# Shaping an antibody against a Bifidobacteriaceae antidote protein

The starting design is an antibody Fv, a pair of heavy and light variable domains, and it has no reliably predicted position on its target, a putative addiction module antidote protein from Bifidobacteriaceae. All structures and changes in binding described here are computed, and none has been checked by measurement.

Target sequence: MVKTREFDIQNYLTDPESIIYFLNAALEANDAHFFTQALGEVAKSEGMTKLAQRSGIPRESLYQILSGKGNPRLDTLMRVLDNLGFSLSLRPLEENEEETSKDHKNKEGIVYKEPAYA

Starting design: VH: EVQLVESGAEVKKPGSSVKVSCKASGGPFLLMAISWVRQAPGQGLEWMGGIPTFFGKTNYAQKFQGRVTITADRSTSTVYMELSGLRSEDTAVYYCARVDLLSEIGGSDLWGRGTLVTVSS VL: QSVLTQPPSASGTPGQRVTISCSGSSSNIGDNDVYWYQQLPGTAPKLLIYRDDERPSGVPDRFSGSKSGTSASLAISGLRSEDEADYYCATVDSSTDEGVFGGGTKLTVL

Antibody residues carry H: or L: for the heavy or light chain and are numbered sequentially along each, while target residues have no prefix. The CDRs are the antibody's binding loops. Each round is compared with the parent sequence, the best design so far.

## Binding loops of both chains

Round 1 tries H:S103R, which comes out behind in the prediction. A small polar side chain in CDR-H3 becomes long and positively charged, but neither version docks reliably enough for contacts to explain the loss.

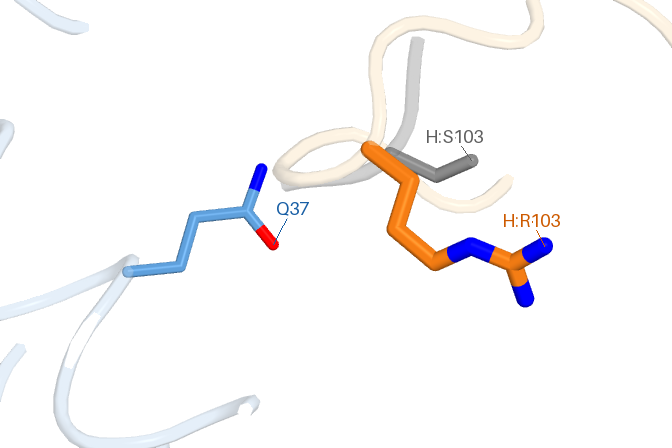
H:S103R near target Gln37, with the old binder laid onto the new pose, the old side chain gray, the new one orange and the target blue. In every panel, a dashed line is a polar contact in that particular model; the text follows the consensus of the predictions, so the two can differ.

Round 2 makes the swap H:A33V, and it is predicted to be harmful. Valine adds branched bulk to CDR-H1. The position may have little room, although the placement is too uncertain to show this.

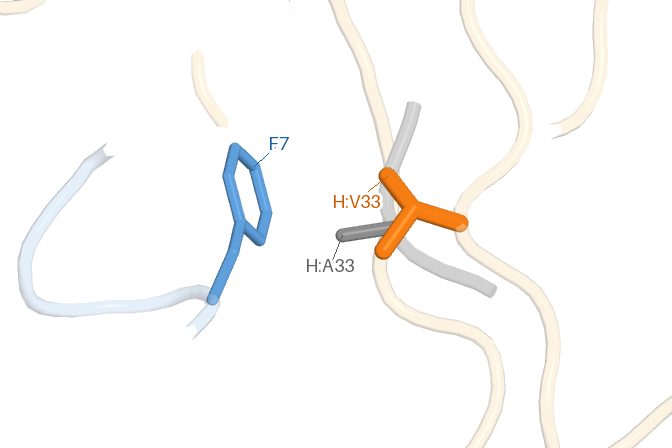
H:A33V beside target Phe7.

In round 3, L:D31E is predicted to be harmless but no improvement, and is not kept. It lengthens a CDR-L1 side chain while preserving its negative charge, and the docking remains unresolved.

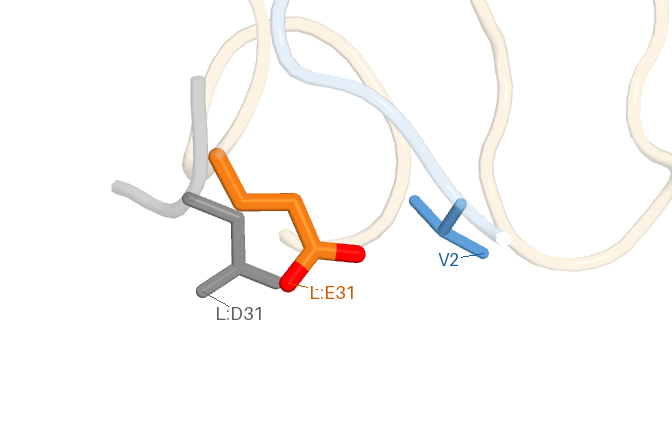
L:D31E beside target Val2.

Round 4 combines H:A33N + H:G106S, and the pair falls behind in the prediction. Asparagine, like valine, enlarges H:Ala33, while serine restricts a flexible glycine in CDR-H3. Either could be responsible, and there is no dependable pose to consult.

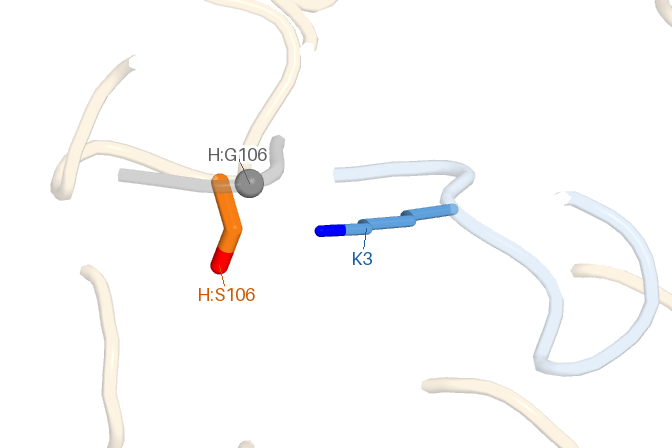
H:G106S near target Lys3, with the old binder laid onto the new pose.

Round 5 pairs H:V99R + L:N32Y, with a harmful predicted effect. CDR-H3 gains a positive charge and CDR-L1 an aromatic ring. Their effects cannot be separated, and the antibody's position is still uncertain.

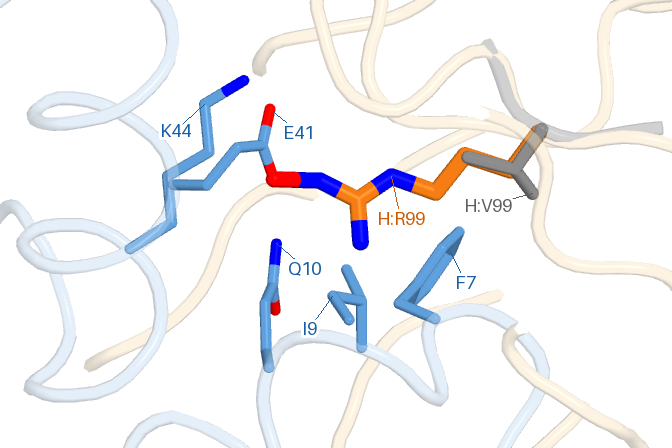
H:V99R among target Phe7, Ile9, Gln10, Glu41 and Lys44, with the old binder laid onto the new pose.

## CDR-H1, CDR-H2 and the target helices

Round 6 tries H:M32W, which comes out ahead in the prediction and enters the parent sequence. The tryptophan in CDR-H1 makes no consistent contact with the target, so direct packing does not explain the gain. Its large ring may instead support the shape of the loops. The model now has an interpretable pose, with CDR-H1 and CDR-H2 against the target's helices.

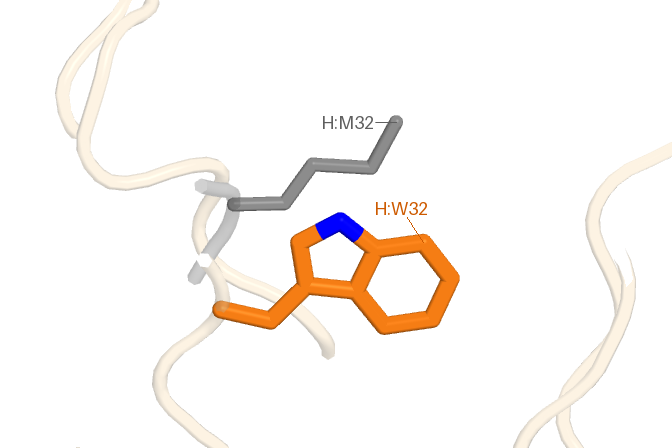
H:M32W, with no target residue near enough to draw.

In round 7, H:L31K + H:K57R comes out about level in the prediction and is set aside. In CDR-H1, H:Leu31 rests against target Phe22, Ala25, Ala26 and Phe34, a nonpolar patch of which lysine retains only Phe34. In CDR-H2, arginine preserves the contact of H:Lys57 with target Tyr12 and adds a hydrogen bond to Ser18.

Elsewhere, H:Leu102 reaches target Glu41 and the H:Ser103 backbone hydrogen-bonds to target Arg5, while H:Phe55 leaves target Glu17. These gains and losses plausibly cancel.

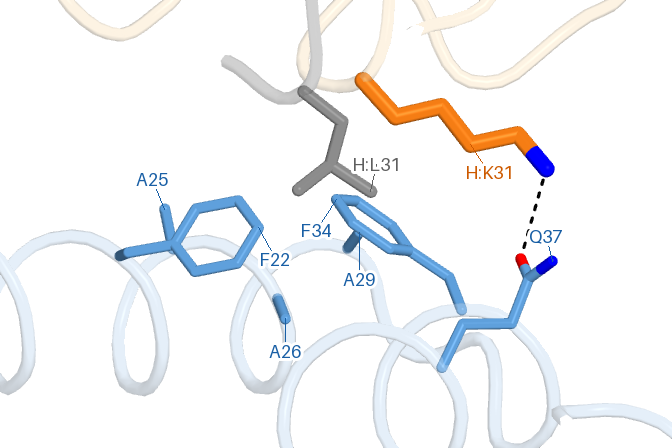
H:L31K among target Phe22, Ala25, Ala26, Ala29, Phe34 and Gln37.

Round 8 introduces H:P52W, predicted to be very harmful. The CDR-H2 proline lies against target Phe7 and Tyr12, whereas the tryptophan variant can no longer be placed with confidence. Proline is compact and constrains the backbone, so replacing it may both alter the loop and crowd those aromatic rings.

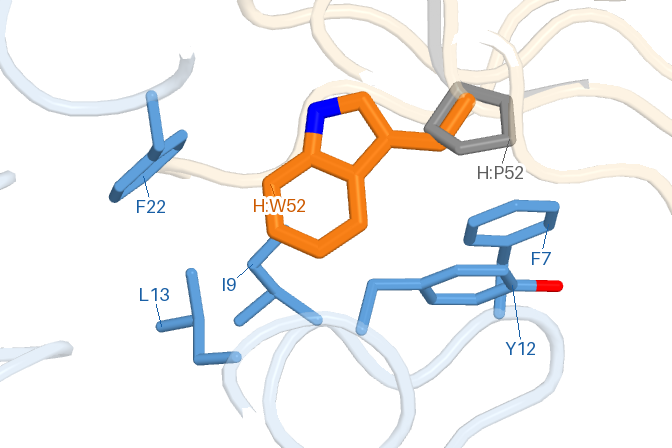
H:P52W among target Phe7, Ile9, Tyr12, Leu13 and Phe22, with the variant laid onto the earlier design's pose.

## Around the target's N-terminal segment

Round 9 combines H:G56D + L:G99W, which comes out far ahead in the prediction, and both swaps are carried forward. Neither glycine nor aspartate at the CDR-H2 position holds a lasting target contact. In CDR-L3, glycine also had none, but tryptophan lies against target Arg5 and Glu6.

Nearby, L:Asp33 gains a salt bridge to target Arg5, L:Tyr35 settles against the same arginine, and L:Val92 trades target Glu6 for Thr4. The broad indole ring may help seat this loop against the light chain, though neither swap is tested alone and the credit belongs to the pair.

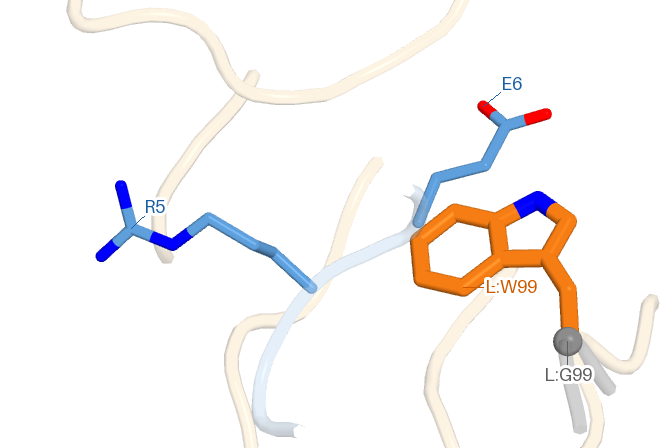
L:G99W beside target Arg5 and Glu6.

Round 10 tests H:V99I, and the prediction puts it far behind. Valine in CDR-H3 touches target Phe7, and isoleucine touches Glu6 as well. H:Trp47 also gains contact with target Glu6, L:Trp99 hydrogen-bonds to it, and H:Pro52 meets target Phe7.

However, the backbone hydrogen bonds from H:Gly106 to target Phe7 and from H:Ser108 to target Glu6 disappear, and H:Leu102 leaves target Phe34. One extra carbon seems enough to shift CDR-H3 against the target, at a cost the new contacts do not repay.

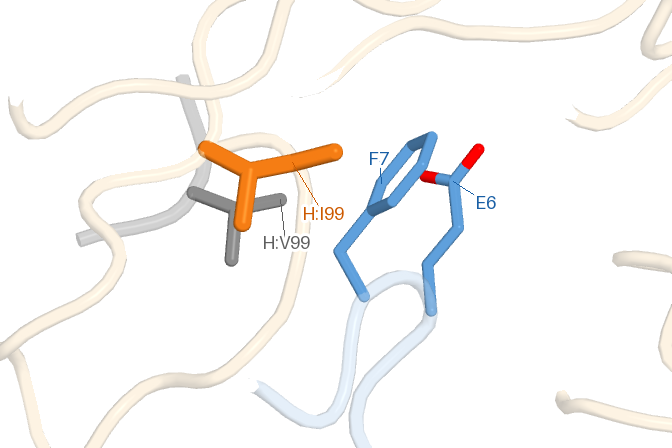
H:V99I beside target Glu6 and Phe7.

With L:S94D, round 11 is predicted to be harmless without helping, so serine stays. This CDR-L3 serine has no persistent target contact, and aspartate only grazes target Lys3. Opposite charges probably offer little when they meet so loosely.

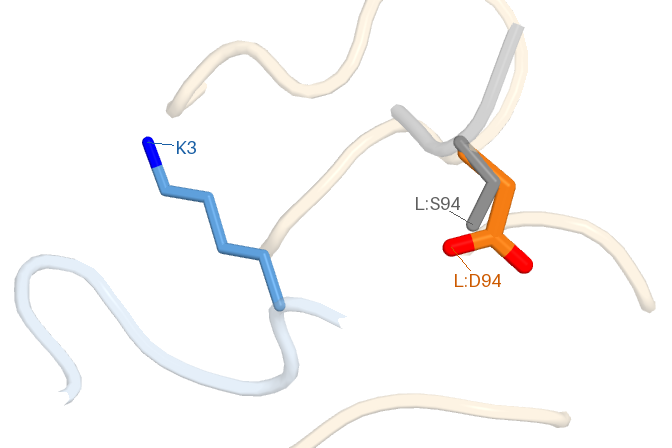
L:S94D near target Lys3.

Round 12 brings H:L101Q, which is predicted to be harmful. The CDR-H3 leucine sits against target Ile9, while glutamine meets Phe7 instead, and the backbone hydrogen bond between L:Asp97 and target Lys3 is lost. A polar amide is probably a poorer partner than leucine for this hydrophobic surface.

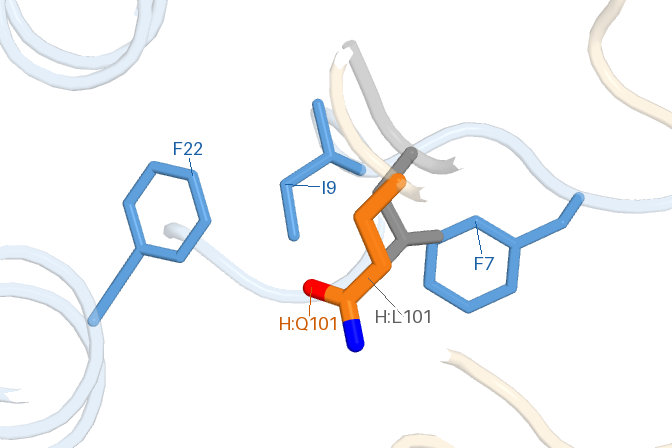
H:L101Q among target Phe7, Ile9 and Phe22.

## CDR-H2 and the two CDR3 loops

Round 13 tries H:F55I, which is predicted to be helpful and joins the parent sequence. Phenylalanine in CDR-H2 touches target Glu17, Ser18 and Tyr21, and isoleucine keeps Ser18 and Tyr21. Meanwhile, H:Lys57 gains a salt bridge to target Asp15 and a hydrogen bond to Ser18. The smaller hydrophobic side chain may give this lysine room to reach its polar partners.

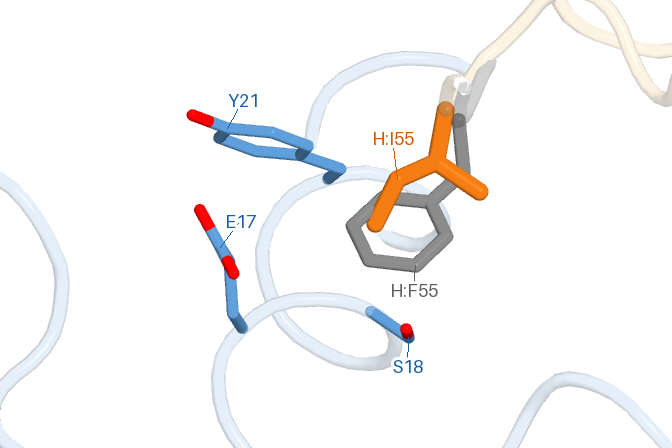
H:F55I beside target Glu17, Ser18 and Tyr21.

In round 14, H:P52S + L:V92D lands far behind in the prediction. Serine preserves proline's contact with target Tyr12. In CDR-L3, valine lies along target Lys3, Thr4 and Arg5, but aspartate merely brushes Thr4. H:Lys57 loses its bonds to target Asp15 and Ser18, and H:Gly106 its backbone pairing with target Phe7.

New contacts fail to compensate: H:Phe54 meets target Tyr12, the H:Ser103 backbone hydrogen-bonds to target Arg5, and L:Asn32 to target Thr4. A loosened CDR-H2, a charge placed in a packing site, or both could account for the loss.

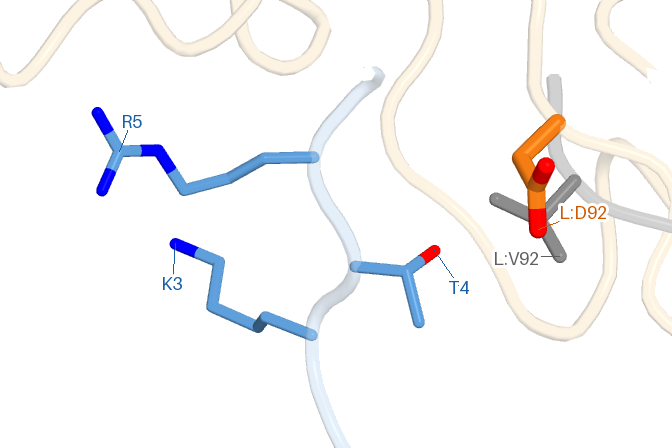
L:V92D beside target Lys3, Thr4 and Arg5.

Round 15 makes the swap H:S108F, and its predicted effect is strongly harmful. The CDR-H3 serine holds target Glu6 through both backbone and side-chain hydrogen bonds, while phenylalanine keeps no stable target contact. Target Glu6 also loses its hydrogen bond with H:Ser35, its packing with H:Val99 and its backbone pairing with H:Gly106. A bulky ring with no hydroxyl appears to disrupt the whole polar site.

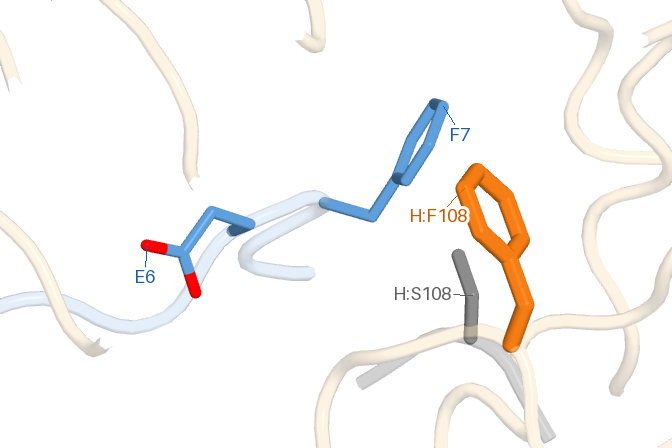
H:S108F near target Glu6 and Phe7.

## The interface as a whole

The best design overall carries H:M32W + H:F55I + H:G56D + L:G99W. It comes out far ahead of the start in the prediction, and its interface is modelled with moderate confidence.

Final design: VH: EVQLVESGAEVKKPGSSVKVSCKASGGPFLLWAISWVRQAPGQGLEWMGGIPTFIDKTNYAQKFQGRVTITADRSTSTVYMELSGLRSEDTAVYYCARVDLLSEIGGSDLWGRGTLVTVSS VL: QSVLTQPPSASGTPGQRVTISCSGSSSNIGDNDVYWYQQLPGTAPKLLIYRDDERPSGVPDRFSGSKSGTSASLAISGLRSEDEADYYCATVDSSTDEWVFGGGTKLTVL

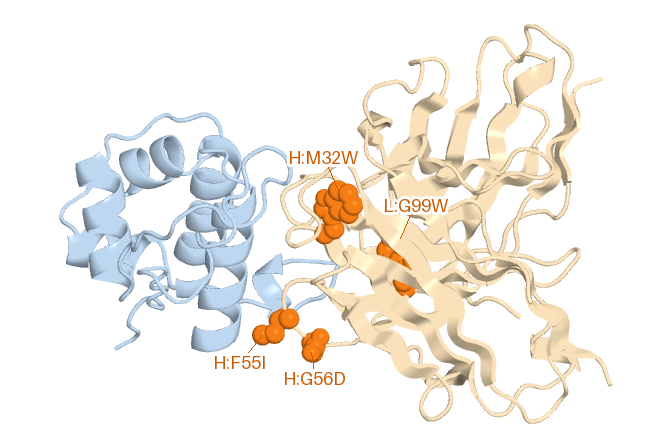
The final complex, with the target pale blue, the binder pale orange and side chains that differ from the start as orange spheres.

Along the target's loop from Lys3 to Phe7, the predictions favor close packing and well-aligned hydrogen bonds. Small H:Ser35 and H:Ser108 hold target Glu6, H:Gly106 pairs with the loop's backbone, and compact H:Ala33 and H:Val99 meet target Phe7. Target Arg5 takes an acidic partner, L:Asp33, with packing from L:Tyr35, L:Val92 and L:Trp99.

On the helices, they favor hydrophobic side chains: H:Leu31 and H:Leu102 on target Phe22 and Phe34, H:Leu101 on target Ile9, H:Pro52 on target Tyr12, and H:Phe54 and H:Ile55 on target Tyr21. H:Lys57 supplies a positive charge for target Asp15, and H:Trp32 seems to help indirectly. Several of these roles rest on modelled contacts alone.

The predictions argue against extra bulk at H:Ala33, H:Pro52, H:Val99 and H:Ser108, against a polar replacement for H:Leu101 and, less certainly, against a charge at L:Val92. They favor preserving the backbone hydrogen bonds between CDR-H3 and the target's loop over adding contacts at their expense.